Fitting a nanobody to TssJ

The surface this nanobody covers on TssJ combines exposed β-strands with a neighbouring patch of short helices and loops, rich in acidic and aromatic side chains. TssJ is a lipoprotein of the type VI secretion system, here from Photobacterium. All structures and outcomes below come from computation, not from experiment.

The target: MKRRPFINRGALIYSAIGVISSLLLGCSSNDNTAFVPAMDISVNLAASEDINTFDDGQSRPVIIRLYQLVDTGNFQKSDFITLYESDKSVLADSLVDSTTVAPVIPGEQRTFQLEIQQQAKFIAVLAEFADYESAAPKAYTAIVEEPEDYPLIIRITSNKVEISQPVEDAWWNVF

The starting nanobody: QVQLVESGGGLVQPGRSLRLSCAASGYTDNIFHMAWYRQAPGKQRELVASITGKGRTKYADSVKGRFTISRDNGKNTVYLQMNSLKPEDTAVYYCNVIGLDYWGQGTQVTVSS

Predicted starting complex, target first:
Amino acid sequence: MKRRPFINRGALIYSAIGVISSLLLGCSSNDNTAFVPAMDISVNLAASEDINTFDDGQSRPVIIRLYQLVDTGNFQKSDFITLYESDKSVLADSLVDSTTVAPVIPGEQRTFQLEIQQQAKFIAVLAEFADYESAAPKAYTAIVEEPEDYPLIIRITSNKVEISQPVEDAWWNVF
Amino acid sequence: QVQLVESGGGLVQPGRSLRLSCAASGYTDNIFHMAWYRQAPGKQRELVASITGKGRTKYADSVKGRFTISRDNGKNTVYLQMNSLKPEDTAVYYCNVIGLDYWGQGTQVTVSS
Repeated sequence: MKRRPFINRGALIYSAIGVISSLLLGCSSNDNTAFVPAMDISVNLAASEDINTFDDGQSRPVIIRLYQLVDTGNFQKSDFITLYESDKSVLADSLVDSTTVAPVIPGEQRTFQLEIQQQAKFIAVLAEFADYESAAPKAYTAIVEEPEDYPLIIRITSNKVEISQPVEDAWWNVF
Repeated sequence: QVQLVESGGGLVQPGRSLRLSCAASGYTDNIFHMAWYRQAPGKQRELVASITGKGRTKYADSVKGRFTISRDNGKNTVYLQMNSLKPEDTAVYYCNVIGLDYWGQGTQVTVSS
């Protein structure tokens, strides 16, 4: 049960309890920002058996980073190492949110939910391939209208990552 | 790891009905965006029916009005109610989560006198 702090119209309050603008501080770190609209989108991820190979030819688990972006300019212009080492500073104002996915093992098929922030317009993916110089470790897709209706699809094959959000007609027309 | 198990197939006479079930397991939360496919001998696998996370459905022209895709309240099972079955509906039926590349053994439906 929350105790409502009493407000005194006198000055005494902000010297002790402080401007319960301490309210300002207490609330902001505890949970998701309840006043920011968000929605859950399902993500379907499929990895082939031969993912993340290097000089010994053996496949390996790969870590995936997901970025929610307002635009893709900084993401597209940055190389793998720059994003790997300094993604937040490089993506700067374009970055709305980021999520690291649990390592994806060869042959894995996984579904999970991604909480999409209202201001996001694109989802970008960075796959942390060992052979990044010859890999295709970056991809992005625009978030569709009604994004809760359509899964985000991530495919990892060899040293390439792809992402899309096909709408219903694409399911039927492509297959 | 996601697993999908189809059941409910069988041998039936034309005009009869079957109800296929697809049980999904190994996901972390709700299954979304499911489809039924079928593959007749010598033909490519074709999409038969789909259901979105919000329950919107779509059907191949060859089955509209006869087949109904649905899901239960638990969101772990998807059904295909197949009415007025015809010999051309004979196939192995598979379910899948849209975008995944996992395929089970399917369930055989044979419509024959």

Residues are numbered sequentially along each chain, not by an antibody scheme. At the start, the binder's CDR3 loop lies along the target's strands at N44 and Q109, its CDR1 reaches T111 and the D149 to P151 stretch, and its CDR2 faces D149, E168, D169, W171 and W172. Each mutant is built on the current lead, the best design so far, and compared with it. Every swap is in the binder.

Mutant 1. Assuming the binder acquires D29S and H33K, both in CDR1, the complex is predicted to be far less stable. In the starting design, D29 rests against the target's Q113, while H33 nestles among D149, Y150, P151 and W171 and hydrogen bonds to the D149 backbone. The mutant has no reliable placement, so its contacts are unknown. Trading a compact ring for a flexible, charged chain could spoil that fit, but this pair cannot separate the two swaps.

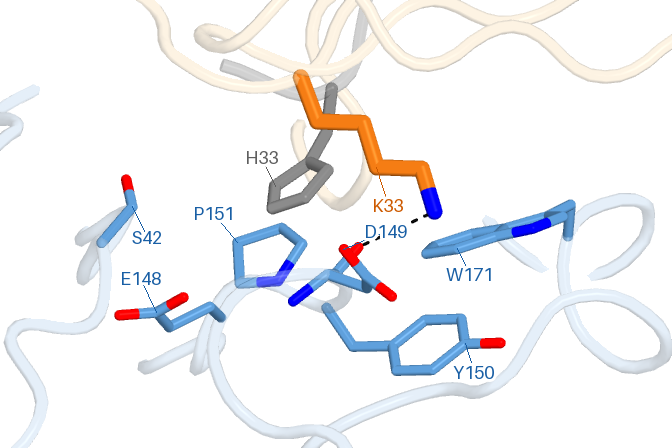
H33K near the target's D149, Y150, P151 and W171, with the old side chain in gray, the new one in orange and target residues in blue. Each close-up shows one of several predicted models, with close polar atoms joined by dashes; some don't hold up in repeat predictions, and the text doesn't count them.

Mutant 2. Introducing T57G and K58V in CDR2 is expected to raise binding. T57 only grazes the target's E168, and glycine makes no lasting contact. Valine keeps lysine's contacts with E168 and W172 but gives up its salt bridge to D169. Elsewhere, the binder's T52 gains a hydrogen bond to D149, while S50 lets go of W172 and Q1 loses its bond to Q109. A short, nonpolar side chain may suit the neighbouring tryptophan, though either swap could be responsible. Both enter the current lead.

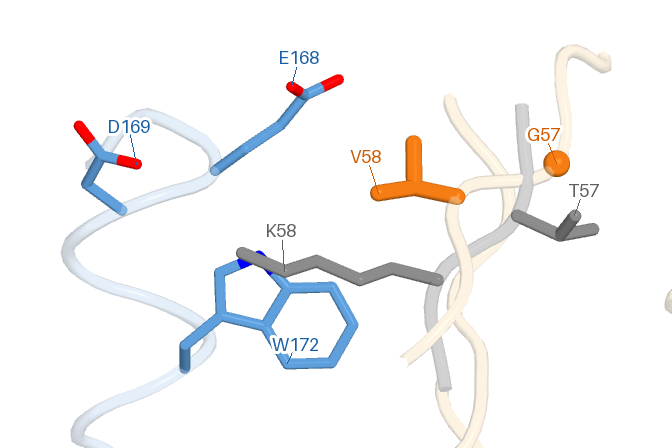
T57G and K58V beside the target's E168, D169 and W172.

Mutant 3. With Y27S, S50D and L100I in place, the binder is predicted to fall far short of the current lead. In the lead, Y27 of CDR1 leans on the target's T111, S50 of CDR2 on W171, and L100 of CDR3 on N44 and Q109. The swaps remove a ring, add a charge and move a side-chain branch closer to the backbone. No convincing complex emerges, and the loss cannot be pinned on any one of them.

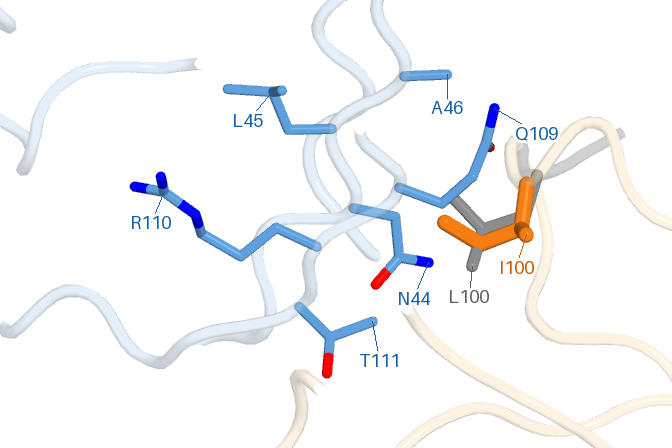
L100I among the target's N44, L45, A46 and Q109.

Mutant 4. Against the target, the Y102K variant is predicted to perform better than the current lead. The CDR3 tyrosine hardly reaches the target's Q109. Lysine lies along that residue, bonds to it through its own backbone and also hydrogen bonds to the backbone of G107. The binder's V97 picks up N44, although F32 loses Q113 and Y37 loses F175. A slender chain with a hydrogen-bond donor at its tip seems to suit this strand better than a broad ring. Y102K is carried forward.

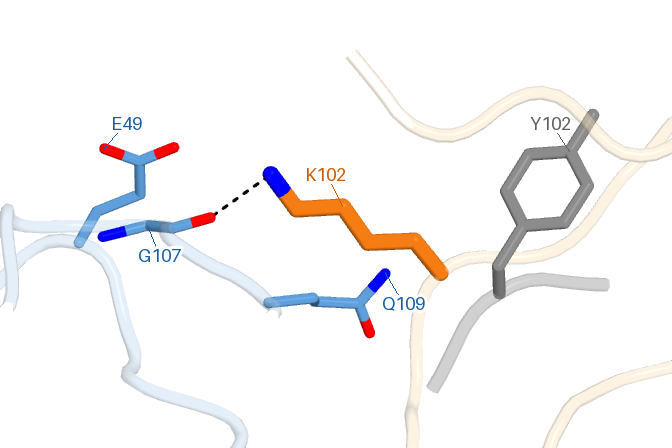
Y102K with the target's E49, G107 and Q109.

Mutant 5. If the binder takes on G53Y, Y59I and V97P, the modelled complex is much less stable. The backbone of G53 in CDR2 hydrogen bonds to the target's D149, whereas tyrosine holds no consistent contact, and neighbouring T52 and K54 lose their bonds to D149 too. Position 59 skims W172 either way. In CDR3, proline meets T111 where valine met N44. The binder's N-terminus gains contacts from E108 to R110, apparently too little to compensate. The disturbed CDR2 turn is a plausible cause, but no swap is isolated.

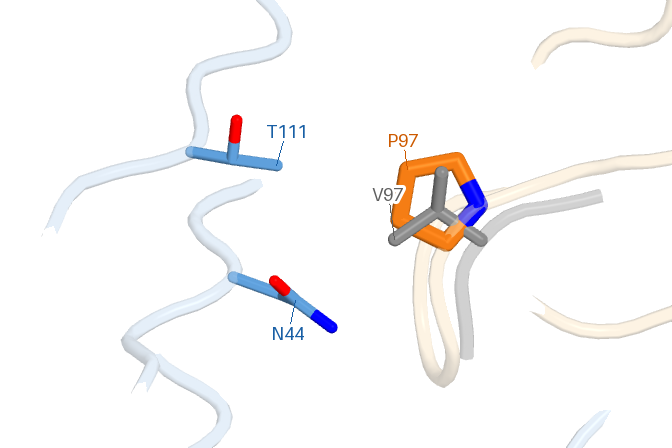
V97P with the target's N44 and T111.

Mutant 6. Introducing H33K and K102Y is expected to lower binding sharply. The first replaces the ring that sits against the target's D149, Y150 and P151. The second removes the lysine that bonds to G107 and Q109, undoing the gain from mutant 4. The binder finds no dependable position on the target. Tyrosine at 102 was compatible with a complex in earlier leads, so suspicion falls mainly on lysine at 33.

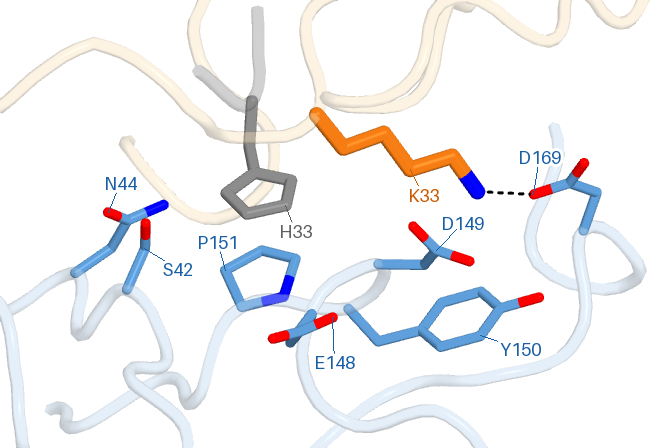
H33K surrounded by the target's S42, N44, D149, Y150 and P151.

Mutant 7. With V58K alone, the binder is predicted to underperform the current lead by a wide margin. Valine touches the target's E168, while the restored lysine pairs with D169 and lies against W172. That looks attractive, yet the binder's L47 and S50 both lose W171, and T52 loses its hydrogen bond to D149. The salt bridge seems to come at the expense of the surrounding fit. This reversal supports valine as a contributor in mutant 2.

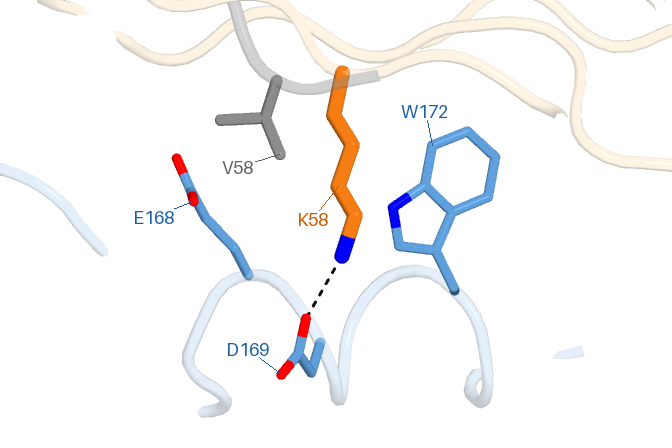
V58K next to the target's E168, D169 and W172.

Mutant 8. The variant carrying I51P and V97I fares far worse than the current lead in the prediction. I51 in CDR2 has only a glancing contact with the target's W171, and V97 in CDR3 sits against N44. No trustworthy arrangement is found for the mutant. Proline removes a backbone hydrogen-bond donor and could distort the strand leading into CDR2, while isoleucine adds bulk near N44. Either might matter.

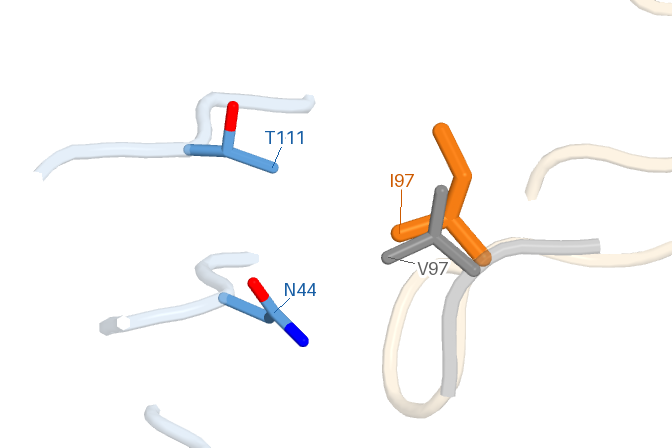
V97I near the target's N44 and T111, with the variant laid onto the earlier design's pose.

Mutant 9. Assuming the binder acquires F32L, V58K and K102Y, the complex is expected to be far less stable. F32 in CDR1 just brushes the target's S42 and Q113. The other swaps withdraw the valine beside E168 and the lysine bonded to G107 and Q109, and the binding arrangement becomes uncertain. Both reversals are already unfavorable on the earlier evidence, so little is learned about leucine at 32.

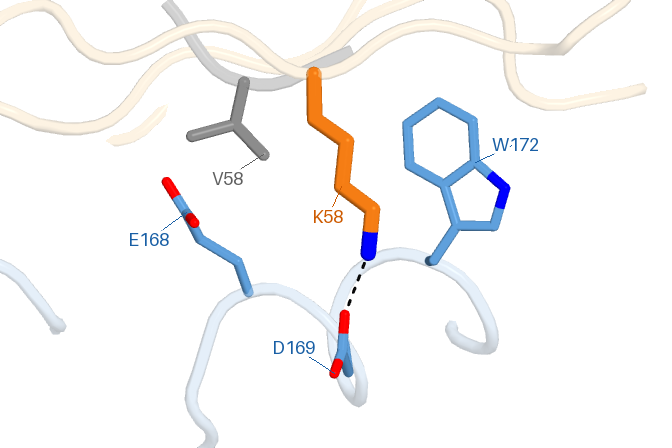
V58K with the target's E168, D169 and W172.

Mutant 10. Introducing H33R, S50G and G99R greatly lowers predicted binding. In the current lead, H33 meets the target's D149 to P151 stretch, S50 touches W171, and the backbone of G99 in CDR3 hydrogen bonds to R155. The mutant cannot be placed with confidence. Two long, positive side chains may crowd the interface, and one could be repelled by R155, but their effects are entangled with the loss of the serine.

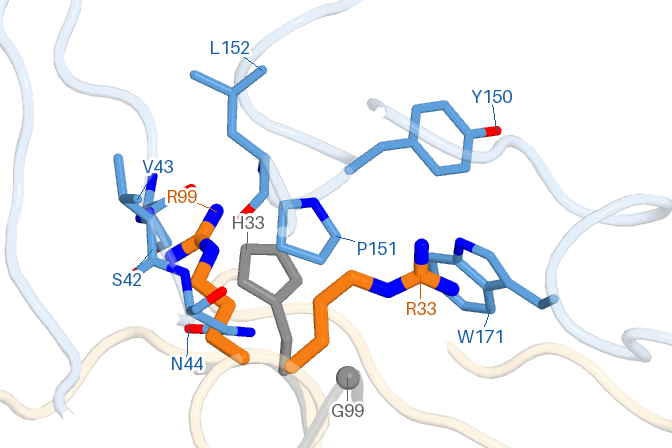
H33R and G99R near the target's N44, Y150, P151 and W171, with the variant laid onto the earlier design's pose.

Mutant 11. With Y27W in place, the binder roughly matches the current lead in predicted binding. Tyrosine rests on the target's T111, while tryptophan finds no regular partner. Elsewhere, the binder's V58 gains W171 and R56 loses its salt bridge to D149. The contact with T111 appears dispensable here. The lead keeps its tyrosine.

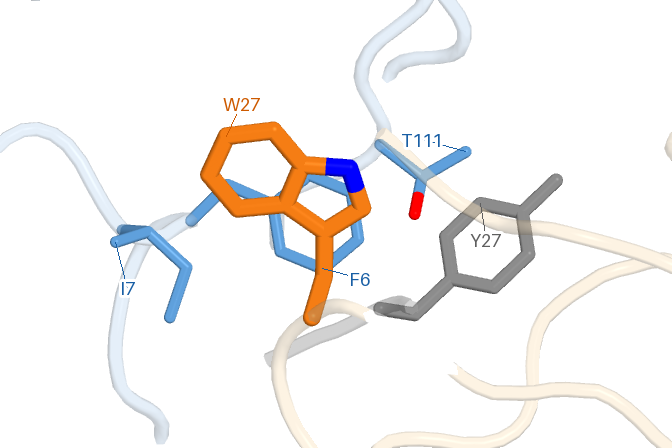
Y27W with the target's F6, I7 and T111.

Mutant 12. Against the target, the single H33K variant is predicted to perform far worse than the current lead. Histidine fits against the target's D149, Y150 and P151, and with lysine no credible complex forms. This swap alone could therefore account for mutants 1 and 6. Nearby acids might seem to invite a positive charge, but the site appears to prefer a flat ring that can lie against tyrosine and proline.

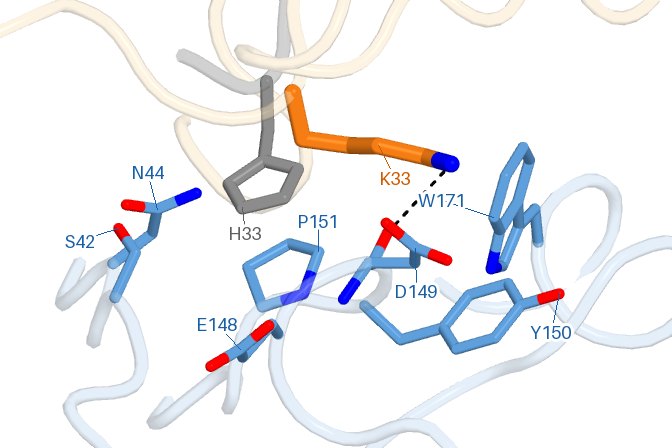
H33K amid the target's E148, D149, Y150, P151 and W171.

Mutant 13. If the binder takes on R56I, the modelled complex is much less stable. This CDR2 arginine forms salt bridges with the target's D149 and E168 and hydrogen bonds to Y150. Isoleucine has neither the reach nor the polar groups to do so, and the mutant has no well-defined position. Unlike lysine at 58, this positive charge seems valuable, probably because it links acids from separate stretches of the target.

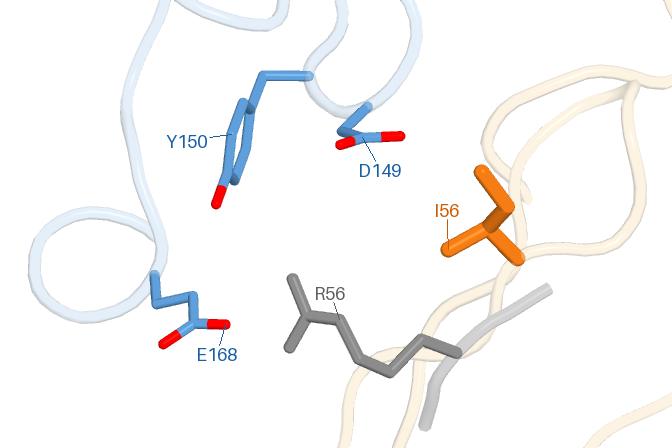
R56I with the target's D149, Y150 and E168.

Mutant 14. Introducing Y27F, H33W and G99N is expected to weaken binding severely. Y27 loses only a hydroxyl near the target's T111. H33 becomes a much larger ring system beside P151, and G99, whose backbone bonds to R155, acquires a side chain. No reliable model of the complex results. Crowding at 33 or 99 is a reasonable guess, though neither is tested separately.

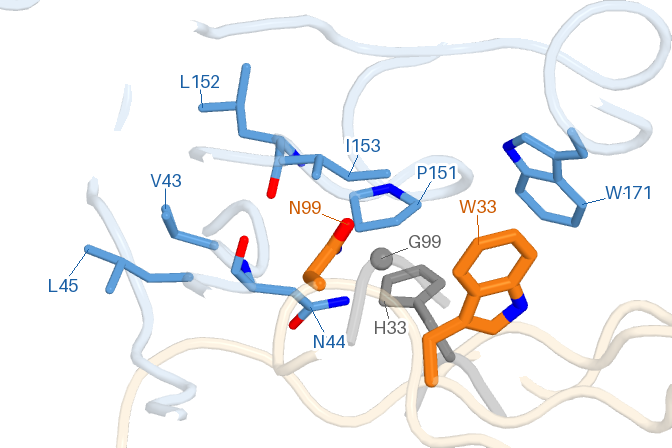
H33W and G99N near the target's N44, P151, I153 and W171, with the variant laid onto the earlier design's pose.

Mutant 15. With S50D in place, the binder is predicted to underperform the current lead. Aspartate touches the target's W171 just as serine does, and the binder's F32 even regains Q113, so the contacts do not explain the drop. Tucking a negative charge against a tryptophan, on an already acidic surface, may be costly. The same swap may have contributed to mutant 3.

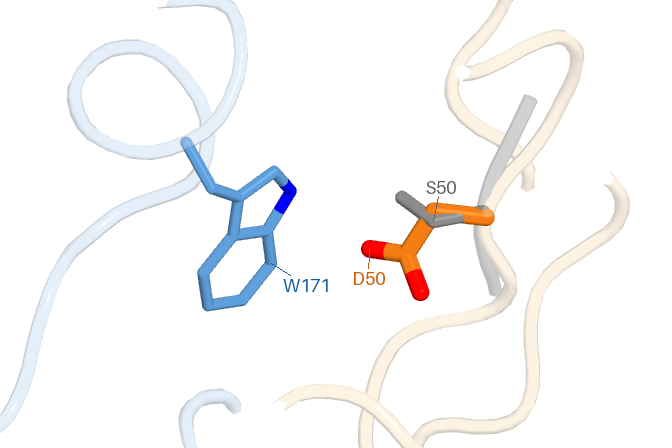
S50D beside the target's W171.

Mutant 16. The variant carrying Y27W, H33Y and I98L fares better than the current lead in the prediction. Tryptophan at 27 keeps the contact with the target's T111. Tyrosine at 33 retains histidine's partners, extends to S42 and W171, and hydrogen bonds to the backbone of E148, D149 and Y150. Leucine at 98 in CDR3 keeps the backbone bond to N44 and the contact with W171, trading P151 for F175. The binder's F32 also settles against S42 and Q113, and Y37 against F175. Y27W was neutral alone, which points toward the other two swaps or the combination, without singling one out. All three are kept.

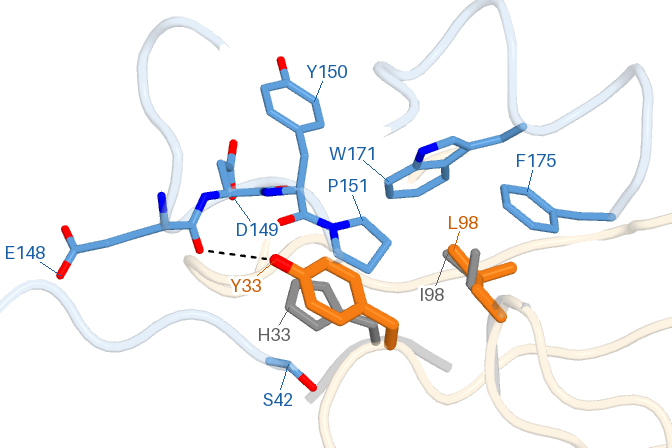
H33Y and I98L with the target's S42, E148, D149, Y150, P151, W171 and F175.

Mutant 16 is the best design overall. It carries Y27W, H33Y, T57G, K58V, I98L and Y102K, its interface is modelled with confidence, and its predicted binding is far better than at the start.

The final nanobody: QVQLVESGGGLVQPGRSLRLSCAASGWTDNIFYMAWYRQAPGKQRELVASITGKGRGVYADSVKGRFTISRDNGKNTVYLQMNSLKPEDTAVYYCNVLGLDKWGQGTQVTVSS

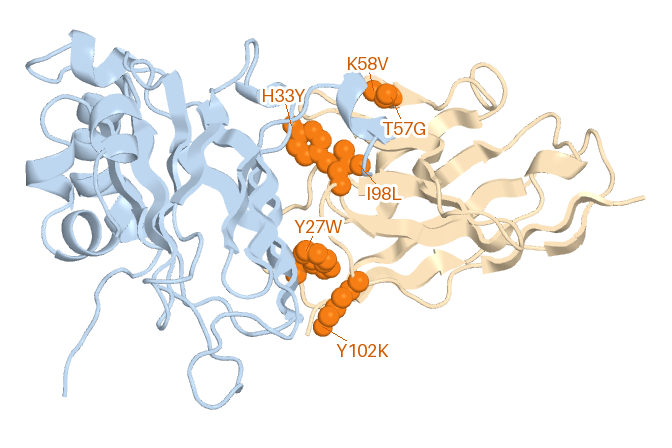
The whole final complex, with the target in pale blue, the binder in pale orange and the side chains that differ from the start as orange spheres.

So what does TssJ want? Around its E148 to P151 stretch, the predictions favor a single ring with a hydrogen-bonding group at binder position 33: histidine or, in the best design, tyrosine. They also favor arginine at 56 to span D149 and E168, with the T52, G53 and K54 turn left intact to hold D149.

Against the target's W171, W172 and F175, the favored surface is uncharged, with serine at 50 and valine at 58, joined in the best design by L47, Y37 and L98. Along the strands, the CDR3 backbone bonds to N44 and Q109, and lysine at 102 is preferred for reaching G107. In the final model it also pairs with E49. Position 27 accepts either tyrosine or tryptophan.

The predictions argue against lysine at 33 or 58, aspartate at 50 and isoleucine at 56. Prolines at 51 or 97, replacements for the glycines at 53 and 99, and arginine or tryptophan at 33 appear only in poorly performing combinations, so they are suspect rather than ruled out. Although this surface is acidic, the models favor positive charge only where it leaves the surrounding fit undisturbed.